Scientist: A proline juts from a loop beside a nonpolar strip on our target, the epsilon subunit of ATP synthase F1 from the canis group.

The target reads: MKYLSVEFITPDAFLEVTNVLSITSYTVDGEFVILPGHEKYIIELRSGIIKLKVDTGLSLFYILNPILKVDLYNCKILANQFINACDVNAVILKKYKQDIEKILHCISDKALLKMAQMQLNFINQIVS

The starting nanobody, numbered sequentially, reads: EVQLVESGGGLVQAGGSLRLSCVASGIFYSYFPMAWYRQPPGNERDWVATIRGGNIKYADSVKGRFTVSRDNAKNTLYLQMNSLEPEDTATYYCWDDFDEIWGQGTLVTVSS

Predicted structure:
């Protein structure tokens, strides 16, 4: 078996990527590479970029507060948010940022406010 | 560690409705991939429905009759079962697909 199946899961979104040859990700201790057949493992990753090598090339994702679980050929990545790098452009990110900023002053729940601020900081890091 | 407890099972007439609950304890994230399974008497455990990040998939046998929902404030997954048939008689299990943990199950009996 030479492929991973990778699932990205957030509170309101789901994406499955199949035929993945490898995953390159980062922890506070450095680069972490996952190949098909990897023993069961759970690890917190650094927010930022995750690289998926597929038959047609490299698929890149920006991901916020990810937790990765791998078990042989199946990988689940739980995160607060993910963005396919192919979908990143200045117009889309500016609109997303403006939508968050509009509601930021209306949020009274402390947990939701912290989450909105984390998303805003994440977007700002991508555009800079 | 997450623990799952199902409730809401019982005896119901064909055509009736029940709502099952699965309460999670411990640290539980709202986006954990979760599922409902059922085990009819004398048979293997069958998949019923899966929820992943708000994406819900159902087995063909329950589409249109069963609805999954999640209440993150109560750490509870629900299975609303309508238009019940005798073939729906089973022990229903909650499954946490991230932690790979089963609940204890709740028995549903549908009489004709």
């Amino acid at each position: 078996m030479k492929y991973l199946s990778v699932e990205f899961i957030t509170p309101d979104a789901f994406l499955e990527v199949t035929n993945v040859l490898s995953i390159t990700s980062y922890t506070v201790d450095g680069e972490f590479v996952i190949l098909p057949g990897h023993e069961k493992y759970i690890i917190e990753l650094r927010s930022g970029i995750i690289k998926l090598k597929v038959d047609t090339g490299l698929s890149l994702f920006y991901i916020l507060n990810p937790i990765l679980k791998v078990d042989l050929y199946n990988c689940k990545i739980l995160a607060n948010q993910f963005i396919n790098a192919c979908d990143v452009n200045a117009v889309i990110l500016k609109k997303y940022k403006q939508d968050i900023e509009k509601i930021l002053h209306c949020i009274s729940d402390k947990a939701l406010l912290k989450m909105a601020q984390m998303q805003l900081n994440f977007i700002n890091q991508i555009v800079s | 560690e997450v623990q799952l407890v199902e409730s809401g099972g019982g005896l119901v007439q064909a055509g009736g409705s029940l709502r099952l609950s699965c309460v999670a304890s411990g640290i539980f994230y709202s986006y954990f991939p979760m599922a409902w399974y059922r085990q009819p008497p004398g048979n293997e455990r069958d998949w019923v429905a899966t929820i992943r990040g708000g994406n819900i998939k159902y087995a063909d046998s329950v589409k249109g009759r069963f609805t999954v929902s999640r209440d993150n404030a109560k750490n509870t997954l629900y299975l609303q079962m309508n238009s019940l048939e005798p073939e729906d008689t089973a022990t229903y299990y909650c499954w946490d697909d991230f932690d790979e943990i089963w609940g204890q199950g709740t028995l549903v009996t549908v009489s004709s």

How do they meet?

Colleague: Every structure and outcome here is a model's prediction, not a measurement. That proline is the target's Pro11. The nanobody's CDR1 covers it and the nearby Ile9 and Leu78, CDR2 lies by target Ala13 and Phe14, and CDR3 faces target Lys40, Lys69 and Lys76.

Scientist: Is changing the nanobody's Tyr31 to Met, Gly53 to Val and Asn55 to Trp harmful or helpful?

Colleague: Very harmful, the prediction says, with no reliable pose. In CDR1, Tyr31 rests on target Thr10, Pro11, Leu78 and Ala79. In CDR2, Gly53 hydrogen-bonds backbone to backbone with target Ala13, and Asn55 touches Phe14. Bulkier residues may crowd that close approach.

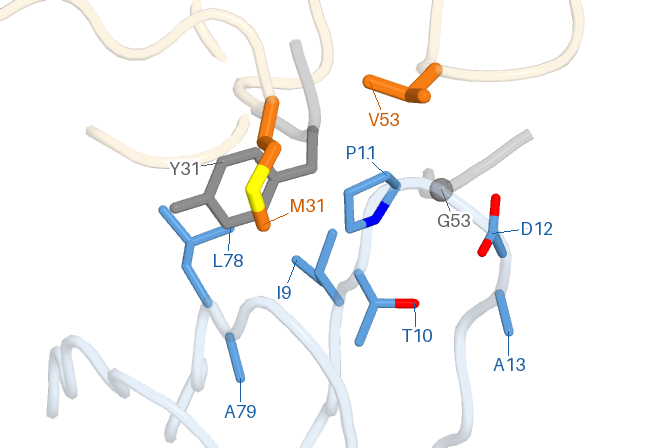
Tyr31 to Met and Gly53 to Val near Pro11 and Ala13, with old side chains gray, new ones orange and target residues blue. These views use one predicted model apiece and draw its polar contacts as dashes; the discussion ignores those that don't recur across predictions.

Scientist: Is Gly53 to Tyr, Phe98 to Tyr and Asp99 to Trp a downgrade from the starting design?

Colleague: Yes, a large predicted one, and the pose is uncertain. Phe98 in CDR3 lies against target Lys69, Lys76 and Leu78, while Asp99 only grazes Lys69. All three replacements add bulk, so any could be responsible.

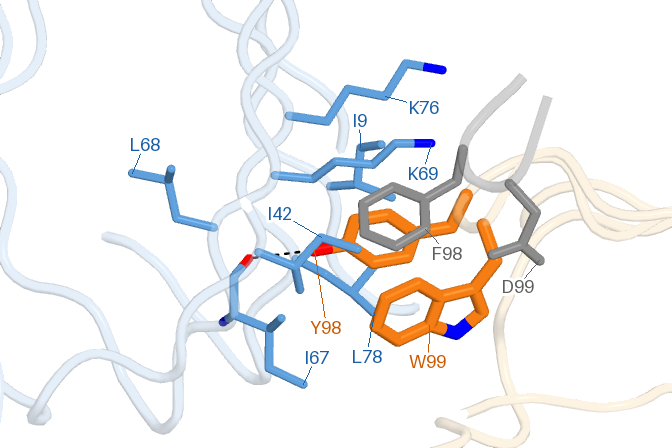
Phe98 to Tyr and Asp99 to Trp near target Lys69, Lys76 and Leu78.

Scientist: What do Tyr31 to Arg, Arg52 to Glu and Gly53 to Ser do to the complex?

Colleague: They greatly weaken it in the model, leaving no dependable pose. Arg52 in CDR2 forms a salt bridge with target Glu7, which glutamate would probably repel. Arg31 also brings charge to a largely nonpolar patch.

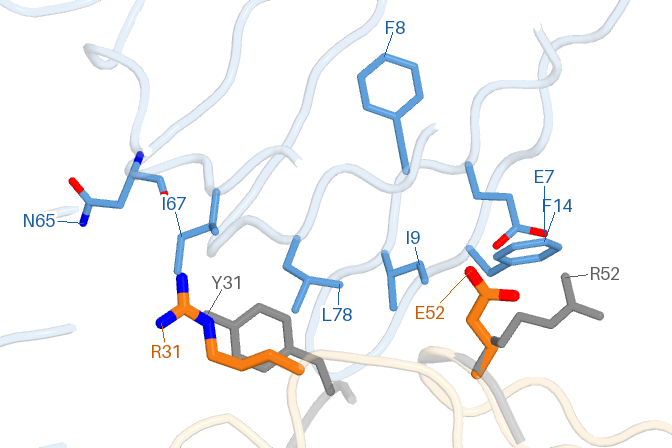
Tyr31 to Arg and Arg52 to Glu, overlaid on the earlier pose, near target Glu7, Ile9 and Leu78.

Scientist: Is Ser30 to Gly, Tyr31 to Phe and Pro33 to Glu bad news for binding?

Colleague: Yes, predicted binding suffers, though less drastically. Ser30 brushes target Pro11, and Pro33 sits on Ile9 and Lys76. Adding glycine while removing proline could loosen CDR1, but without a trustworthy pose that is a guess.

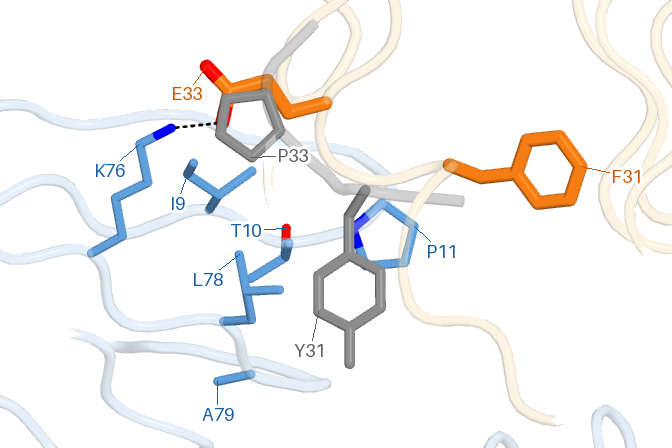
Tyr31 to Phe and Pro33 to Glu near target Ile9, Pro11 and Lys76.

Scientist: Does Phe32 to Tyr, Gly53 to Asp and Phe98 to Tyr help or harm?

Colleague: It is predicted to harm badly, with no settled pose. Both phenylalanines touch target Leu78, and each gains a hydroxyl to accommodate. Aspartate also puts charge at the backbone contact with target Ala13, so the blame can't be divided.

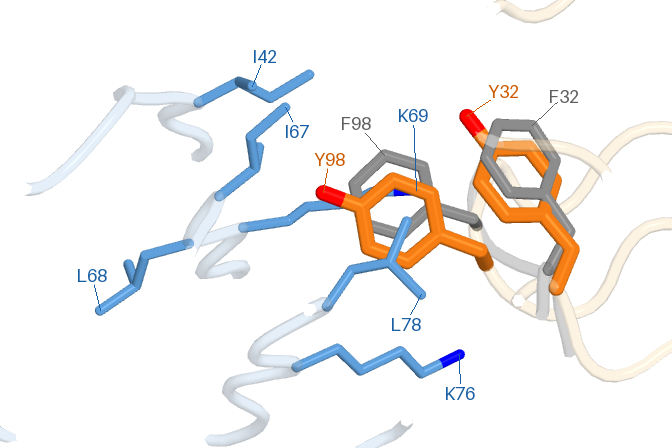
Phe98 to Tyr and Phe32 to Tyr near target Ile67, Lys69 and Leu78.

Scientist: Should Phe28 to Asn, Phe32 to Tyr and Arg52 to Lys count as a downgrade?

Colleague: No, a predicted upgrade, and all three carry forward. Lys52 keeps the salt bridge to target Glu7 and the contact with Phe14, but leaves Ile9. Tyr32 only skims target Leu78, and position 28 has no lasting contact either way. Phe98 gains target Ile67, while Pro33 loses Lys76 and Asn55 slips from Phe14. That mixed exchange doesn't clearly explain the gain.

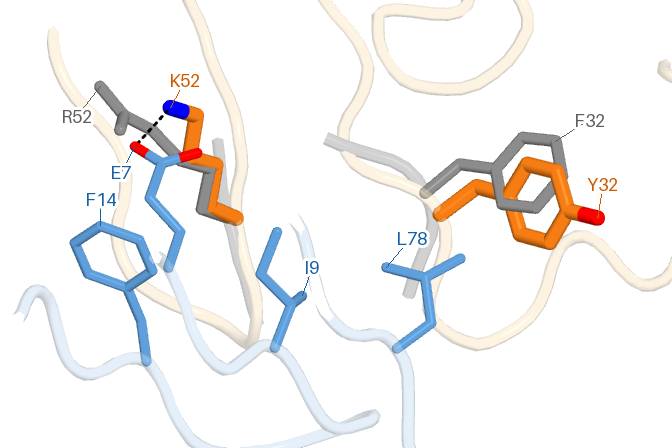
Arg52 to Lys and Phe32 to Tyr near target Glu7, Phe14 and Leu78.

Scientist: How do Asp97 to Phe, Phe98 to His and Glu100 to Arg affect its strength?

Colleague: The modelled complex is far weaker, its pose unresolved. In CDR3, Asp97 pairs with target Lys76, and Glu100 with Lys40 and Lys69. The mutant removes both acids, faces those lysines with a positive charge and makes the ring at 98 more polar, all plausible costs.

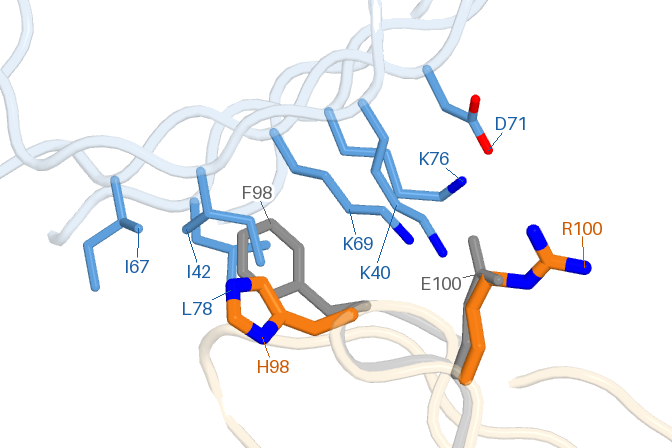
Phe98 to His and Glu100 to Arg, overlaid on the earlier pose, near target Lys40, Ile67 and Lys69.

Scientist: Does binding suffer with Tyr31 to Thr, Gly53 to Ser and Phe98 to Val?

Colleague: Yes, severely in the prediction, and no clear pose emerges. Short side chains probably cannot replace two rings covering the target around Pro11, Ile67 and Leu78, though Gly53 is lost too.

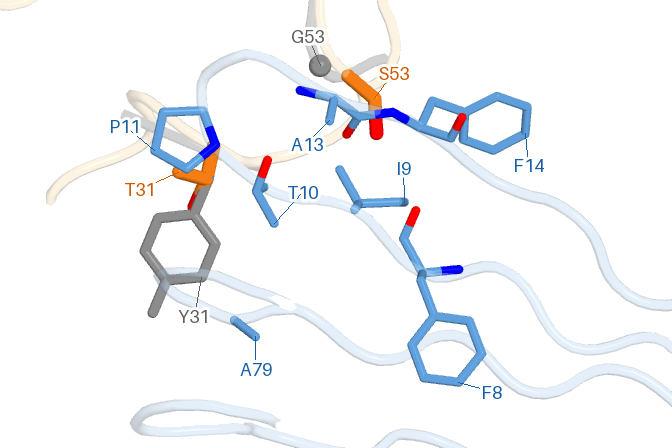
Tyr31 to Thr and Gly53 to Ser, overlaid on the earlier pose, near target Pro11 and Ala13.

Scientist: Are Lys52 to Ala, Gly53 to Ser and Asn55 to Ser helpful or harmful?

Colleague: Very harmful, by prediction, with the placement uncertain. Alanine cannot pair with target Glu7, and serine may disturb a backbone shape that glycine permits. Asn55 has little contact to lose.

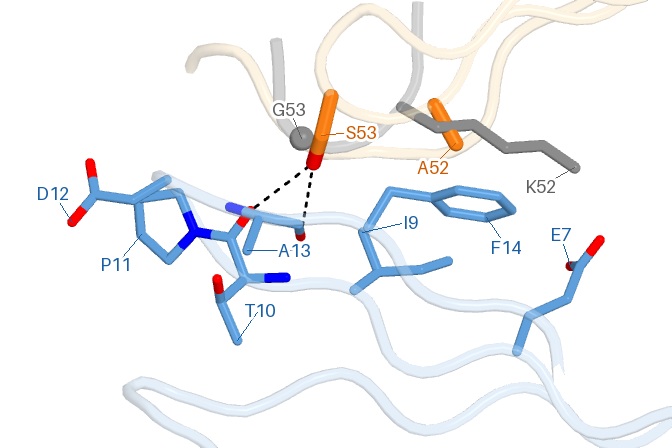
Gly53 to Ser and Lys52 to Ala near target Glu7, Ala13 and Phe14.

Scientist: Is Tyr31 to Phe, Pro33 to Glu and Asn55 to Arg a step down from the best design so far?

Colleague: No, a predicted step up, so all three stay. Glu33 trades proline's contact with target Ile9 for a salt bridge to Lys76, and the longer Arg55 lies against Phe14. Phe31 gives up tyrosine's broad contact, just grazing target Pro11, while Tyr32 takes up Ile9, Thr10 and Pro11. Glu100 also moves clear of target Asp71, a like charge. The same changes at 31 and 33 fared worse alongside Gly30 in the starting design, so context seems to matter.

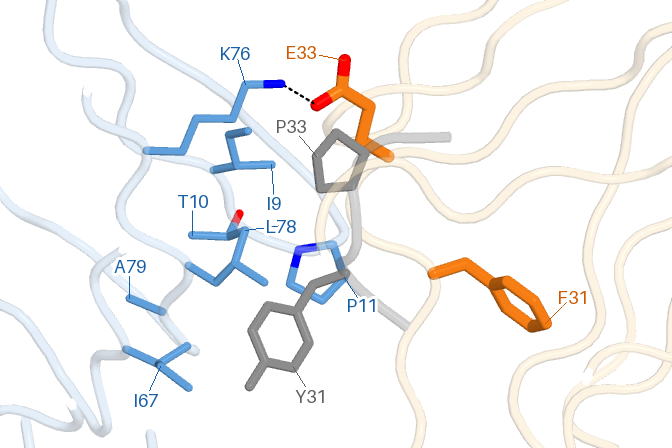
Tyr31 to Phe and Pro33 to Glu near target Ile9, Pro11 and Lys76.

Scientist: What do Tyr32 to Arg, Gly53 to Glu and Arg55 to Gly do to the complex?

Colleague: They sharply weaken it in the model, and no pose is convincing. Tyr32 now spans the target from Ile9 to Leu78, a surface likely to prefer a ring to a charge. Glycine at 55 leaves no side chain for target Phe14, and Glu53 may crowd Ala13.

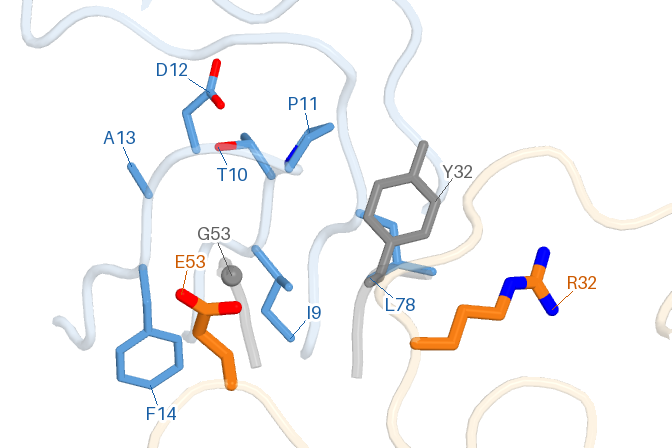
Tyr32 to Arg and Gly53 to Glu near target Ile9, Ala13 and Leu78.

Scientist: Are Ile27 to Met, Met34 to Thr and Asp97 to Asn bad news?

Colleague: No, good news: predicted binding rises, and all three are kept. Asn97 replaces the salt bridge to target Lys76 with a hydrogen bond, perhaps affordable because Glu33 supplies the charge. Positions 27 and 34 make no steady target contact before or after, but might reshape CDR1. Tyr29 gains a hydrogen bond to the backbone of target Asn65, Tyr32 gains one to Asn80, and Phe98 reaches Leu68. No single change can take the credit.

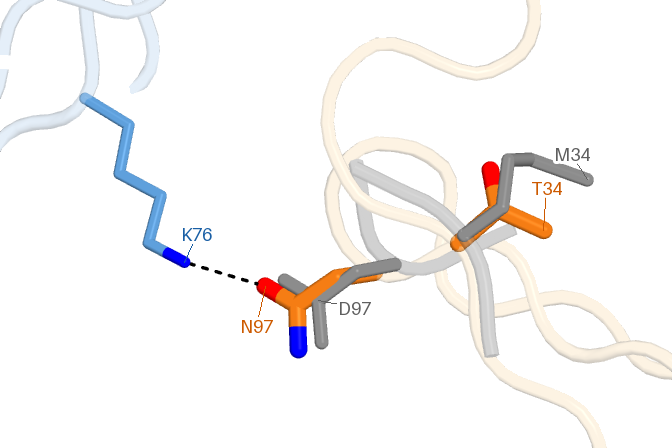
Asp97 to Asn and Met34 to Thr, with target Lys76.

Scientist: Do Tyr32 to Val, Lys52 to Gly and Gly53 to Tyr help or hurt?

Colleague: They are expected to hurt greatly, and the pose is unreliable. Valine lacks tyrosine's reach and cannot make its hydrogen bond to target Asn80. The partner for target Glu7 disappears too, and a ring arrives beside Ala13.

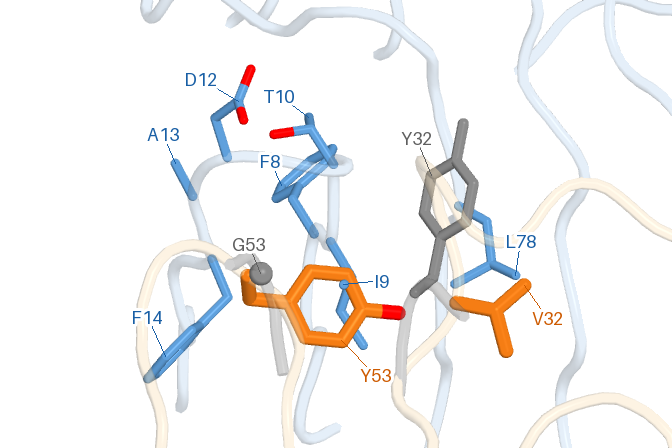
Gly53 to Tyr and Tyr32 to Val, overlaid on the earlier pose, near target Ile9, Ala13 and Leu78.

Scientist: Would Tyr29 to Val, Gly54 to Thr and Glu100 to Lys be a downgrade?

Colleague: Yes, a steep predicted one, without a credible pose. Tyr29 lies along target Asn65, Ile67 and Leu78, probably beyond valine's reach. Threonine may strain Gly54's backbone hydrogen bond to target Pro11, and Lys100 would likely repel Lys40 and Lys69.

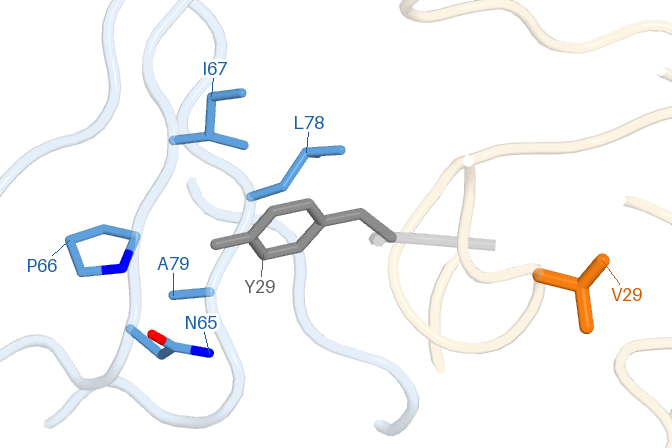
Tyr29 to Val, overlaid on the earlier pose, near target Asn65, Ile67 and Leu78.

Scientist: How strong is the complex with Lys52 to Gly, Gly54 to Leu and Asn97 to Tyr?

Colleague: Much weaker, as computed, with no firm placement. Target Glu7 again loses its partner, while larger side chains may disrupt the hydrogen bonds to target Pro11 and Lys76.

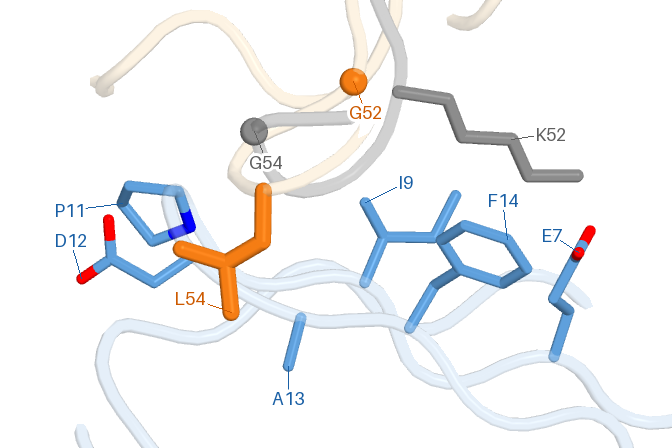
Gly54 to Leu and Lys52 to Gly, overlaid on the earlier pose, near target Glu7 and Pro11.

Scientist: Do Ser30 to Glu, Tyr32 to Ile and Lys52 to Arg spell trouble for binding?

Colleague: Yes, predicted binding falls a long way, and the pose is in doubt. Ser30 has no steady contact, and arginine pairs with target Glu7 in the starting design. That makes losing Tyr32's ring and hydroxyl my main suspect, though it isn't isolated.

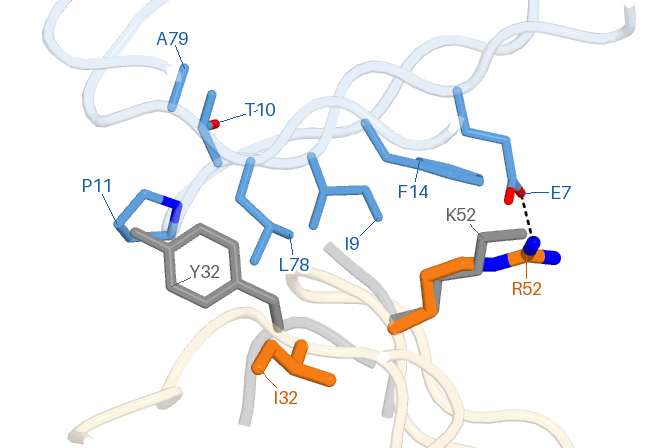
Tyr32 to Ile and Lys52 to Arg near target Glu7, Pro11 and Leu78.

Scientist: Which design comes out best?

Colleague: The one carrying Met27, Asn28, Phe31, Tyr32, Glu33, Thr34, Lys52, Arg55 and Asn97. It is predicted to be far better than the start, with moderate confidence in its interface.

Its sequence is: EVQLVESGGGLVQAGGSLRLSCVASGMNYSFYETAWYRQPPGNERDWVATIKGGRIKYADSVKGRFTVSRDNAKNTLYLQMNSLEPEDTATYYCWDNFDEIWGQGTLVTVSS

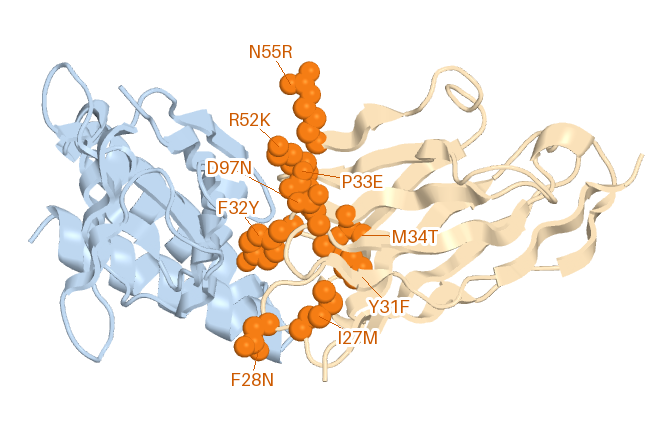
The whole final complex, target pale blue and nanobody pale orange, with side chains that differ from the start as orange spheres.

Scientist: So what does this target want?

Colleague: The predictions favor aromatic cover for its nonpolar strip: Tyr29 by target Asn65 and Ile67, Tyr32 across Ile9, Pro11 and Leu78, and Phe98 by Ile42 and Ile67. They favor matched charges: Lys52 for target Glu7, Glu33 for Lys76, Glu100 for Lys40 and Lys69, and framework Arg70 for Asp12. Neutral Asn97 suffices beside target Lys76, and Arg55 suits Phe14. Gly53 and Gly54 bring the backbone close to target Ala13 and Pro11.

They disfavor replacing those glycines, shrinking the rings at 29, 32 and 98, and removing or reversing the charges at 52 and 100. Every mutant combines several changes, so each preference remains an inference.